# Substitutions in a minibinder against bacteriohemerythrin

The target is bacteriohemerythrin from Bacteroidales.

Target sequence: MKIVEWSPKYSVSIKSIDDDHIKLLNTINKLFDSISKGKANAVIYDILNELEQYSNFHFNREETFFRQTNYPESVEHIKEHEAFKQKIQEIKKEVSDNKSIAIPELLGFLSSWLKDHIANSDKAYEEHFKKHGVV

Starting binder: DEEDEAAKRLLKEAIALLRRLISQFAKRPKGLRSKEQRERYKKGYMNIADNLIDQAEDMKEESGDDEFYDEAIRKLRELKREVKRIQ

Computed backbone of the complex, before any changes:
């Protein structure tokens, strides 16, 4: 079951980055699917750890390319990365503190944030990376 | 074509899940959650519906099956109205 579907329109024409994005979208769909199976509370922390790990790896890849190519919008783009990482840490703390989590709110946030980030902020660097030889 | 039919099936299942979640939320006694927690759930359902509308719009553009995807979007918009009416 999928809340988000990969589409060619999300491609930034760089296989390593596109693969990162697909992995992140699949992780969010794992959360959505777990809700349909009544298992979300049992798996939420593991899914958050997976999302944190994959997003940190992916963000580091992008930020390395920003430095290598002197991407002009890197500062604002990195701010989006930091805001996402902070939000994930806050949610992980709420889960480990046994706080009641509004899982639909979390799912809605994750799916909207990731889709908007990929389609807008990441898409914006596509031409710059291609011009500077990132493939 | 097989991918299009699978995508339609998955979208129908996702809409059915959202409808079930909203129905279960509406039946839950208000005193079990704070007003703030209830608003967070409602915002979550609204956002899930918006994500599914985006998915349906993308698929409509790719497939050209306007009738199916317009109906899916209409159902999702009705679900959003239902969420807004929940106290």
């Amino acid at each position: 079951m999928k809340i988000v579907e990969w589409s060619p329109k999300y491609s930034v024409s760089i296989k390593s980055i596109d693969d990162d994005h697909i992995k992140l979208l699949n992780t969010i769909n794992k959360l959505f699917d777990s809700i349909s199976k009544g298992k979300a509370n049992a798996v939420i922390y593991d899914i958050l750890n997976e999302l944190e790990q994959y997003s940190n790896f992916h963000f580091n890849r992008e930020e390395t390319f920003f430095r290598q190519t002197n991407y002009p919008e890197s500062v604002e783009h990195i701010k989006e990365h930091e805001a996402f990482k902070q939000k994930i840490q806050e949610i992980k703390k709420e889960v480990s503190d046994n706080k009641s989590i509004a899982i639909p709110e979390l799912l809605g946030f994750l799916s909207s944030w990731l889709k908007d980030h990929i389609a807008n902020s990441d898409k914006a660097y596509e031409e710059h990376f291609k011009k500077h030889g990132v493939v | 074509d097989e991918e299009d039919e699978a995508a339609k099936r998955l979208l129908k299942e996702a809409i059915a899940l959202l409808r079930r979640l909203i129905s279960q939320f509406a039946k839950r006694p208000k005193g079990l959650r704070s007003k703030e927690q209830r608003e967070r759930y409602k915002k979550g359902y609204m956002n899930i519906a918006d994500n599914l509308i985006d998915q349906a719009e993308d698929m409509k553009e790719e497939s050209g099956d306007d009738e199916f995807y317009d109906e899916a979007i209409r159902k999702l918009r009705e679900l959003k109205r239902e969420v807004k009416r929940i106290q």

Nothing here was measured at the bench: all structures and outcomes are computational predictions.

## Step 1: E13D, D54E and E57K

Binder E13, on helix 1, grazed target M1. On helix 2, D54 formed a salt bridge with target K115, and E57 had no steady partner.

Together the substitutions gave a predicted gain and became the working design. D13 packed against M1, E54 kept the bridge despite nearing the target's like-charged D116, and K57 stayed unengaged. Binder L10 also settled onto target I3, V4 and E5, while a few other packing contacts lapsed. Better packing along the target's N-terminus may have helped, but no single substitution can be credited.

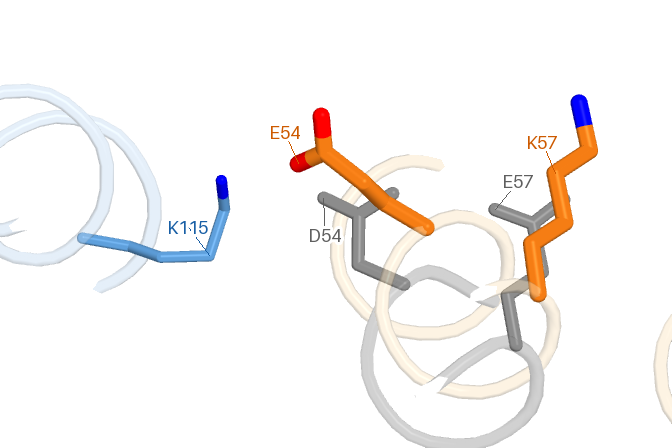
D54E and E57K with target K115, showing old side chains in gray, new ones in orange and target residues in blue. Here and below, any dashes link polar atoms that lie close in one sampled model; only those that persist from model to model count as bonds in the text.

## Step 2: Y41M

Binder Y41, on helix 2, lay against target A102 and P104.

Methionine caused a large predicted loss and was dropped. It reached the same residues, but binder L10 lost its contacts with target K2, I3 and V4. Perhaps the flat ring helped position this version of the binder, though the local contacts do not explain so large an effect.

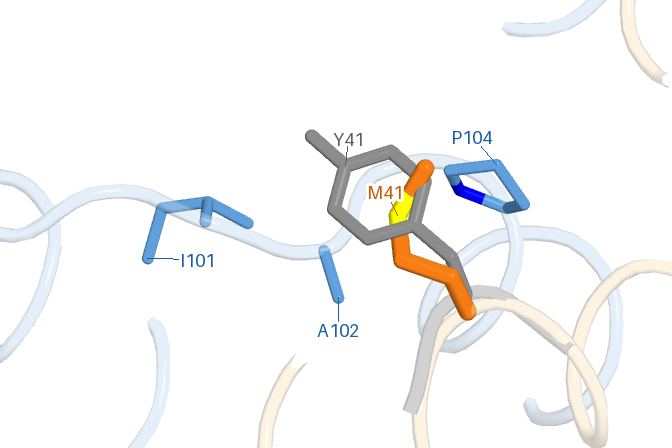
Y41M with target I101, A102 and P104.

## Step 3: L10M and N47Q

On helix 1, binder L10 covered target K2 through E5; on helix 2, N47 rested on target G108.

The pair outperformed the working design in silico and replaced it. M10 packed on K2 and I3, and Q47 stayed on G108. Elsewhere, binder A14, L17 and Q55 picked up target F32, M1 and V4, respectively, while binder R40 lost a salt bridge to target E94. The longer side chains may have let both helices seat better.

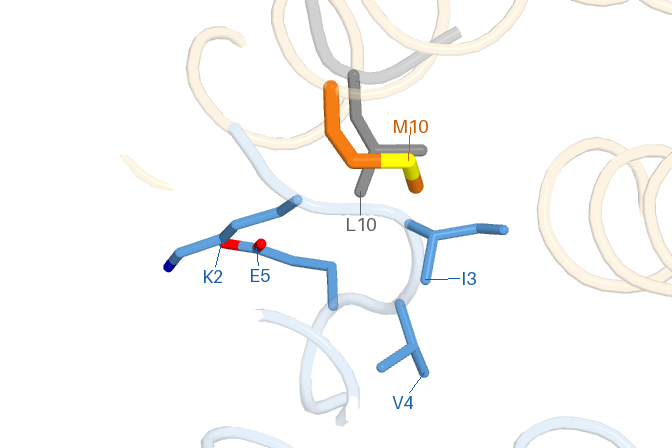
L10M with target K2, I3, V4 and E5.

## Step 4: M10Y

The binder's new M10 sat against target K2 and I3.

Tyrosine was predicted to destabilize the complex, so methionine stayed. The ring kept those contacts, reached E5 and added a hydrogen bond to the I3 backbone, none of which explains a loss. Possibly an aliphatic chain adapts to this loop more easily than a rigid ring.

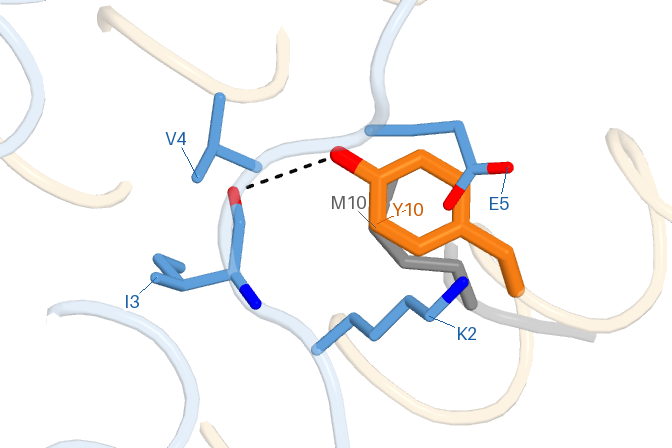
M10Y with target K2, I3, V4 and E5.

## Step 5: A6M, A14G and I48L

On helix 1, binder A6 brushed target E5 and A14 packed on target F32. I48, on helix 2, met target I3, P104 and L107.

This variant was far inferior by the score and was discarded. M6 still only brushed E5, G14 scarcely reached F32, and L48 added G108 to the existing contacts. Glycine removes a methyl group and tends to weaken helices, making it a plausible but unproven cause.

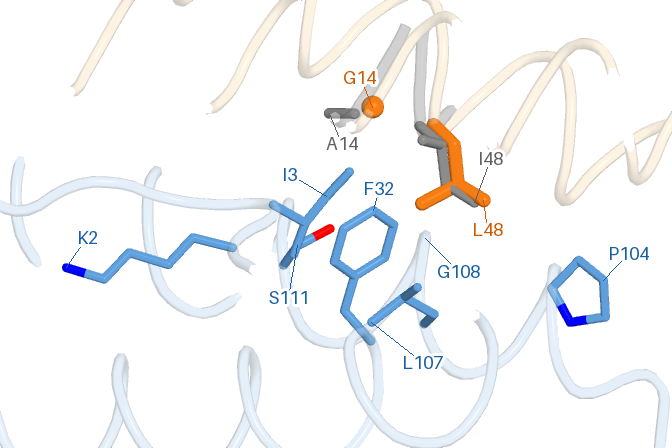
I48L and A14G with nearby target residues, including I3, F32, P104 and L107.

## Step 6: A14N and K57E

Binder A14 leaned on target F32, whereas K57 had no lasting contact.

The result was a predicted loss, and neither substitution was kept. N14 retained F32 and hydrogen-bonded to the target K2 backbone; E57 found no partner. However, binder M10 lost target I3, and Q55 lost target V4 and its hydrogen bond to the E5 backbone. The larger, polar residue at 14 may have disturbed that loop, although the charge reversal could also have contributed.

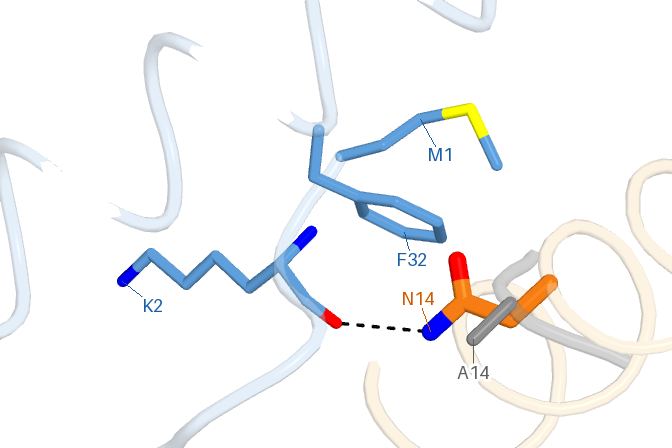
A14N with target M1, K2 and F32.

## Step 7: N51F

Binder N51, on helix 2, hydrogen-bonded to target S111 and touched S112.

Phenylalanine was predicted to stabilize the complex and entered the working design. Its ring packed against target I3, V4, S111 and L114, and binder M10 extended onto V4 and E5. Covering the nonpolar patch between the target's N-terminal loop and helix probably outweighed losing the hydrogen bond and some packing elsewhere. Here the gain belonged to one substitution.

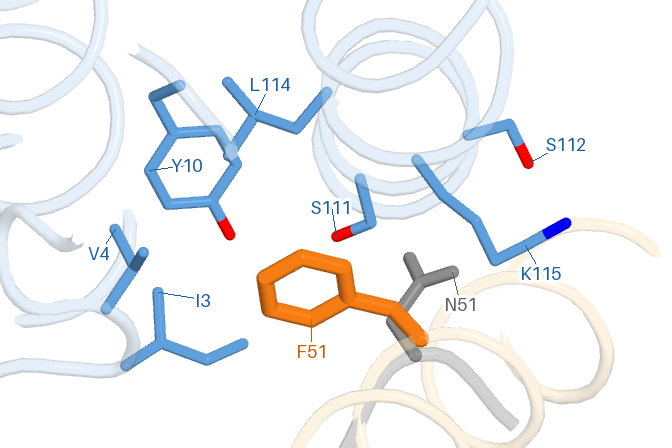
N51F with surrounding target residues, including I3, V4, S111 and L114.

## Step 8: R28M

R28 sat in a binder loop with no steady target contact.

The substitution was predicted to be harmless but brought no advantage and was not adopted. M28 likewise found no partner, which probably explains the indifference.

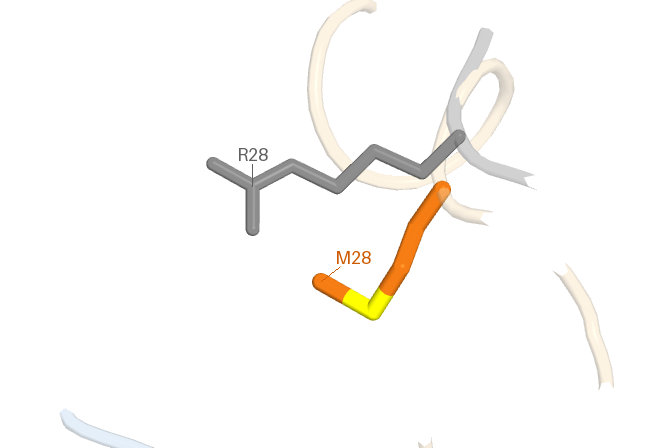
R28M, with no target residue near enough to draw.

## Step 9: A14W, I48L and E54Y

Binder A14 now only skimmed target I3 and F32. I48 packed on target L107 and G108, and E54 on K115.

The trio underperformed in silico and was set aside. W14 contacted K2, I3 and F32 and hydrogen-bonded to the K2 backbone, L48 kept only L107, and Y54 lay against target K9 and K115. Meanwhile, binder M10 lost target K2, I3 and V4, suggesting that the bulky tryptophan competed with it for the loop.

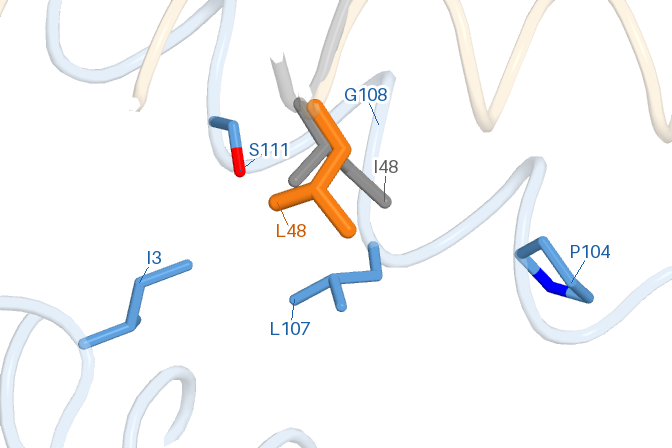
I48L with target I3, P104, L107, G108 and S111.

## Step 10: A6R and E54D

Binder A6 had no consistent partner, and E54 rested against target K115.

The score was essentially unchanged, as the working design remained. R6 just reached target E5, while D54 kept K115 and formed a salt bridge with target K9. Exposed ion pairs compete with water, which may be why the bridge added little.

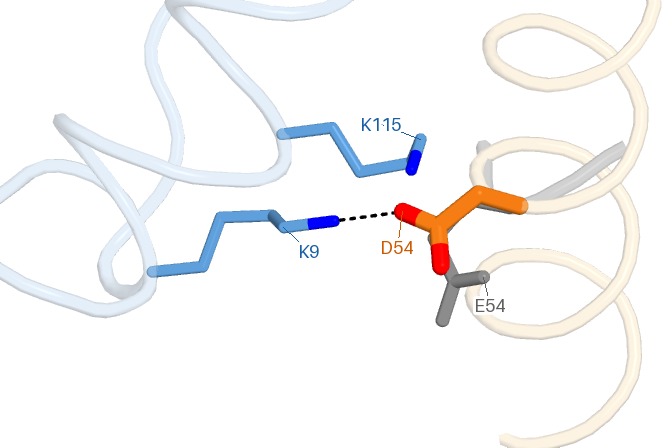
E54D with target K9 and K115.

## Step 11: L21A, G44R and L52E

Binder L21, on helix 1, packed on target I35. On helix 2, G44 lightly touched target P104, E105 and G108, and L52 met target I3.

The combination was predicted to be severely harmful and was rejected. No reliable binding pose emerged, so new contacts could not be assigned. Each substitution was a possible cause: alanine removed hydrophobic surface, arginine added bulk where the helices approached closely, and glutamate put charge beside an isoleucine.

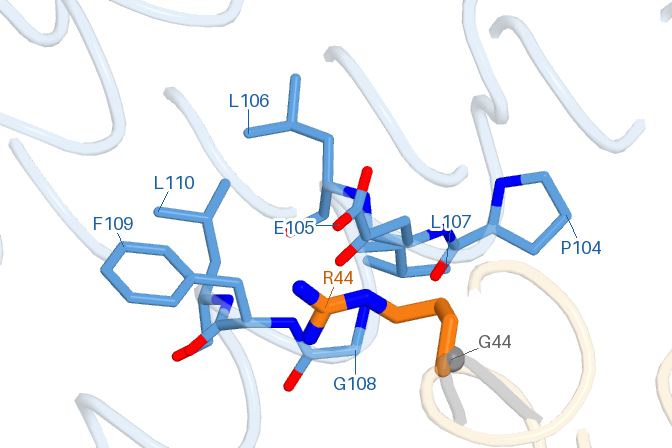
G44R laid onto the earlier design's pose, with target residues P104 through L110.

## Step 12: L17Q and I48L

Binder L17, on helix 1, contacted target F32 and S36, while I48 sat on target L107 and G108.

A predicted loss ruled out this pair. Both new residues kept those contacts, and Q17 added target M1. A polar amide may suit F32 less well than leucine does. Still, I48L appeared in the losses of steps 5 and 9 too, and it was never tested alone.

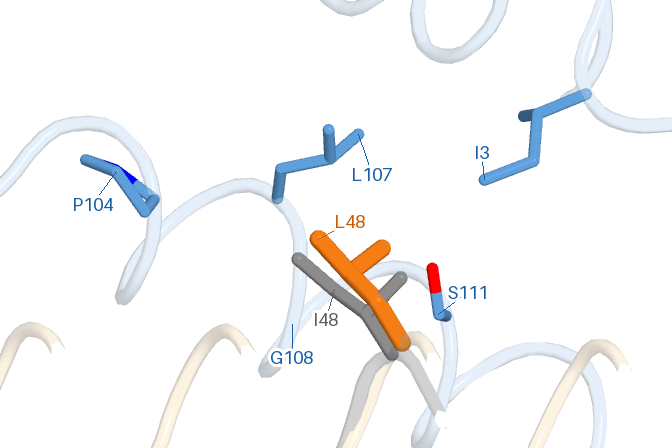
I48L beside target I3, P104, L107, G108 and S111.

## Step 13: Y41M and E54D

Binder Y41 still packed on target A102 and P104, and E54 on K115.

The variant ran about level with the working design in silico and was not retained. M41 contacted target I101 and P104, and D54 bridged to K9. Binder L17 gained target I35, and Q47 gained S112. Given the large loss in step 2, the cost of Y41M apparently depended on context; the substitutions adopted since then, or E54D, may have compensated.

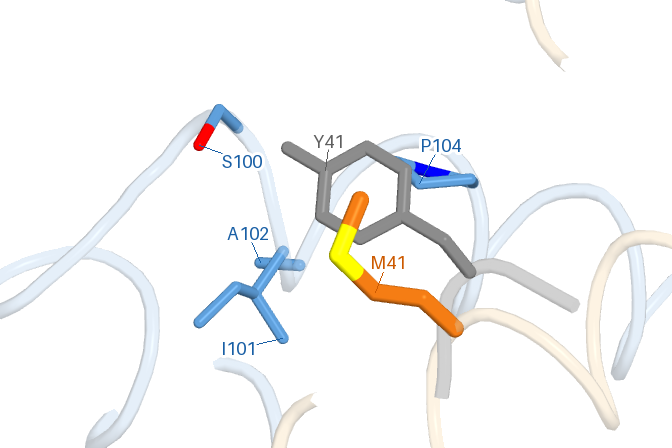
Y41M with target S100, I101, A102 and P104.

## Step 14: A6R and R77N

Neither binder A6 nor R77, on helix 3, held a steady target contact.

The predicted effect was neutral, and both were left as they were. R6 formed a salt bridge with target E5, while N77 remained unengaged. Again, a peripheral ion pair seemed to be worth little.

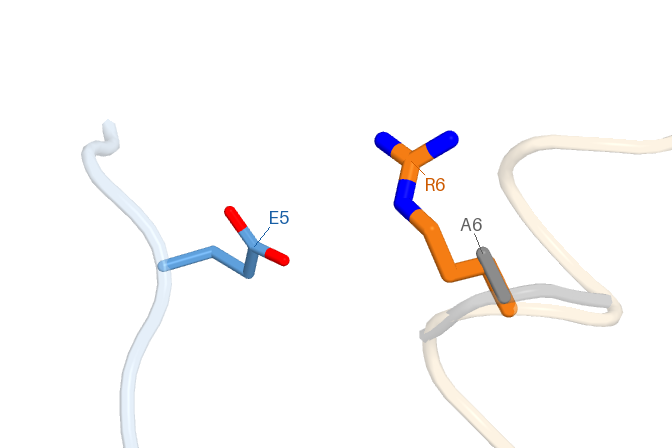
A6R with target E5.

## Step 15: E54D and E71K

Binder E54 touched target K115; E71, on helix 3, had no stable partner on the target.

Neither a gain nor a loss was predicted, so the working design stood. D54 again paired with target K9 while touching K115. K71 stayed out of contact, presumably making its charge unimportant here.

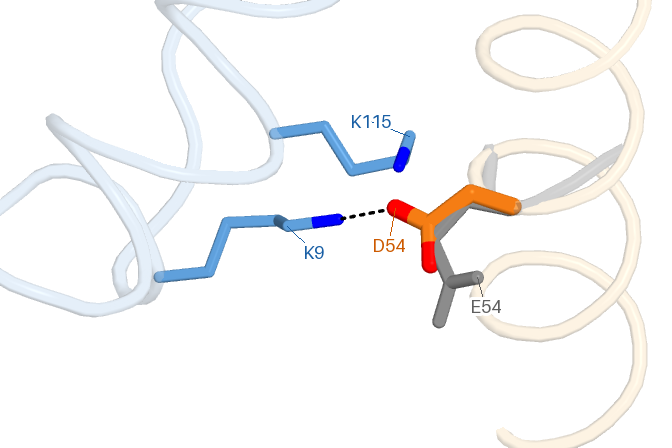
E54D beside target K9 and K115.

## Step 16: L18V and E54D

Binder L18, on helix 1, made no regular target contact, and E54 lay on target K115.

This pair scored about the same and was not carried forward. V18 grazed target F32, and D54 repeated its bridge to K9. Either acid seemed acceptable beside these lysines.

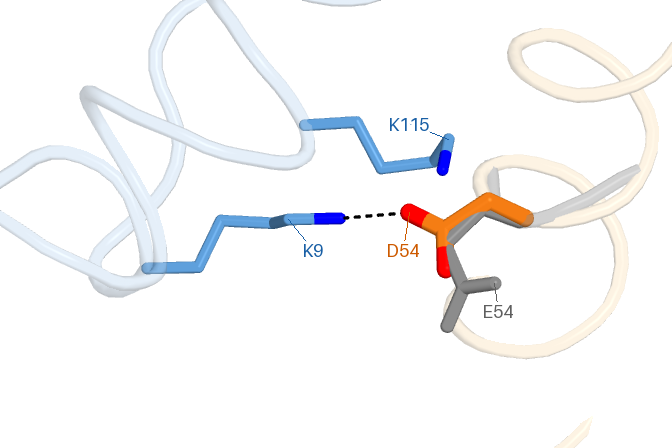
E54D near target K9 and K115.

## What the target wants from a binder

The best design came from step 7. It carried L10M, E13D, N47Q, N51F, D54E and E57K and was far superior to the start by the score, with a confidently predicted interface.

Final binder: DEEDEAAKRMLKDAIALLRRLISQFAKRPKGLRSKEQRERYKKGYMQIADFLIEQAKDMKEESGDDEFYDEAIRKLRELKREVKRIQ

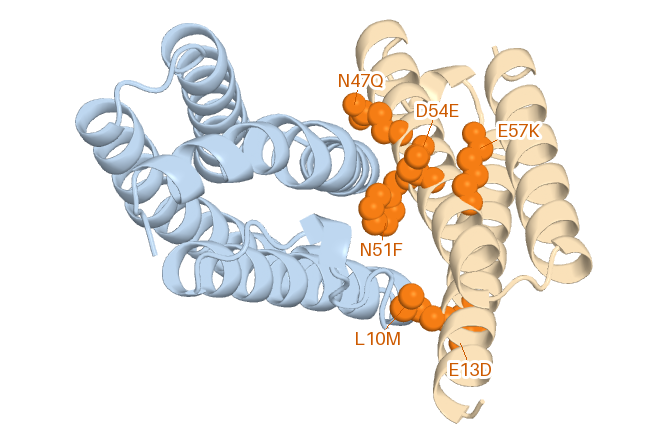
The final complex, with the target in pale blue, the binder in pale orange and side chains that differ from the start as orange spheres.

The predictions favor hydrophobic coverage of the target's N-terminal loop and neighboring helices. The clearest evidence is for binder F51, an aromatic ring against target I3, V4 and L114. Methionine at binder 10 suits that loop better than tyrosine. Evidence from combined substitutions supports keeping binder A14 small, L17 and L21 nonpolar against target F32 and I35, I48 on L107, and L52 on I3. Binder Y41 is the safer choice over target P104, although methionine was tolerated in one context.

Polar contacts complete the modelled interface: binder Q47 hydrogen-bonds to target S112 and the F109 backbone, Q55 to the I3 backbone and K9, and salt bridges join binder R40 to target E94 and E105, and binder D58 to target K9. Either aspartate or glutamate fits at binder 54.

The predictions argue for caution with glycine or larger residues at binder 14, bulk at 44, and polar replacements for the interface leucines. They offer little reward for extra salt bridges at the rim, and a new hydrogen bond is unlikely to help if it displaces existing packing.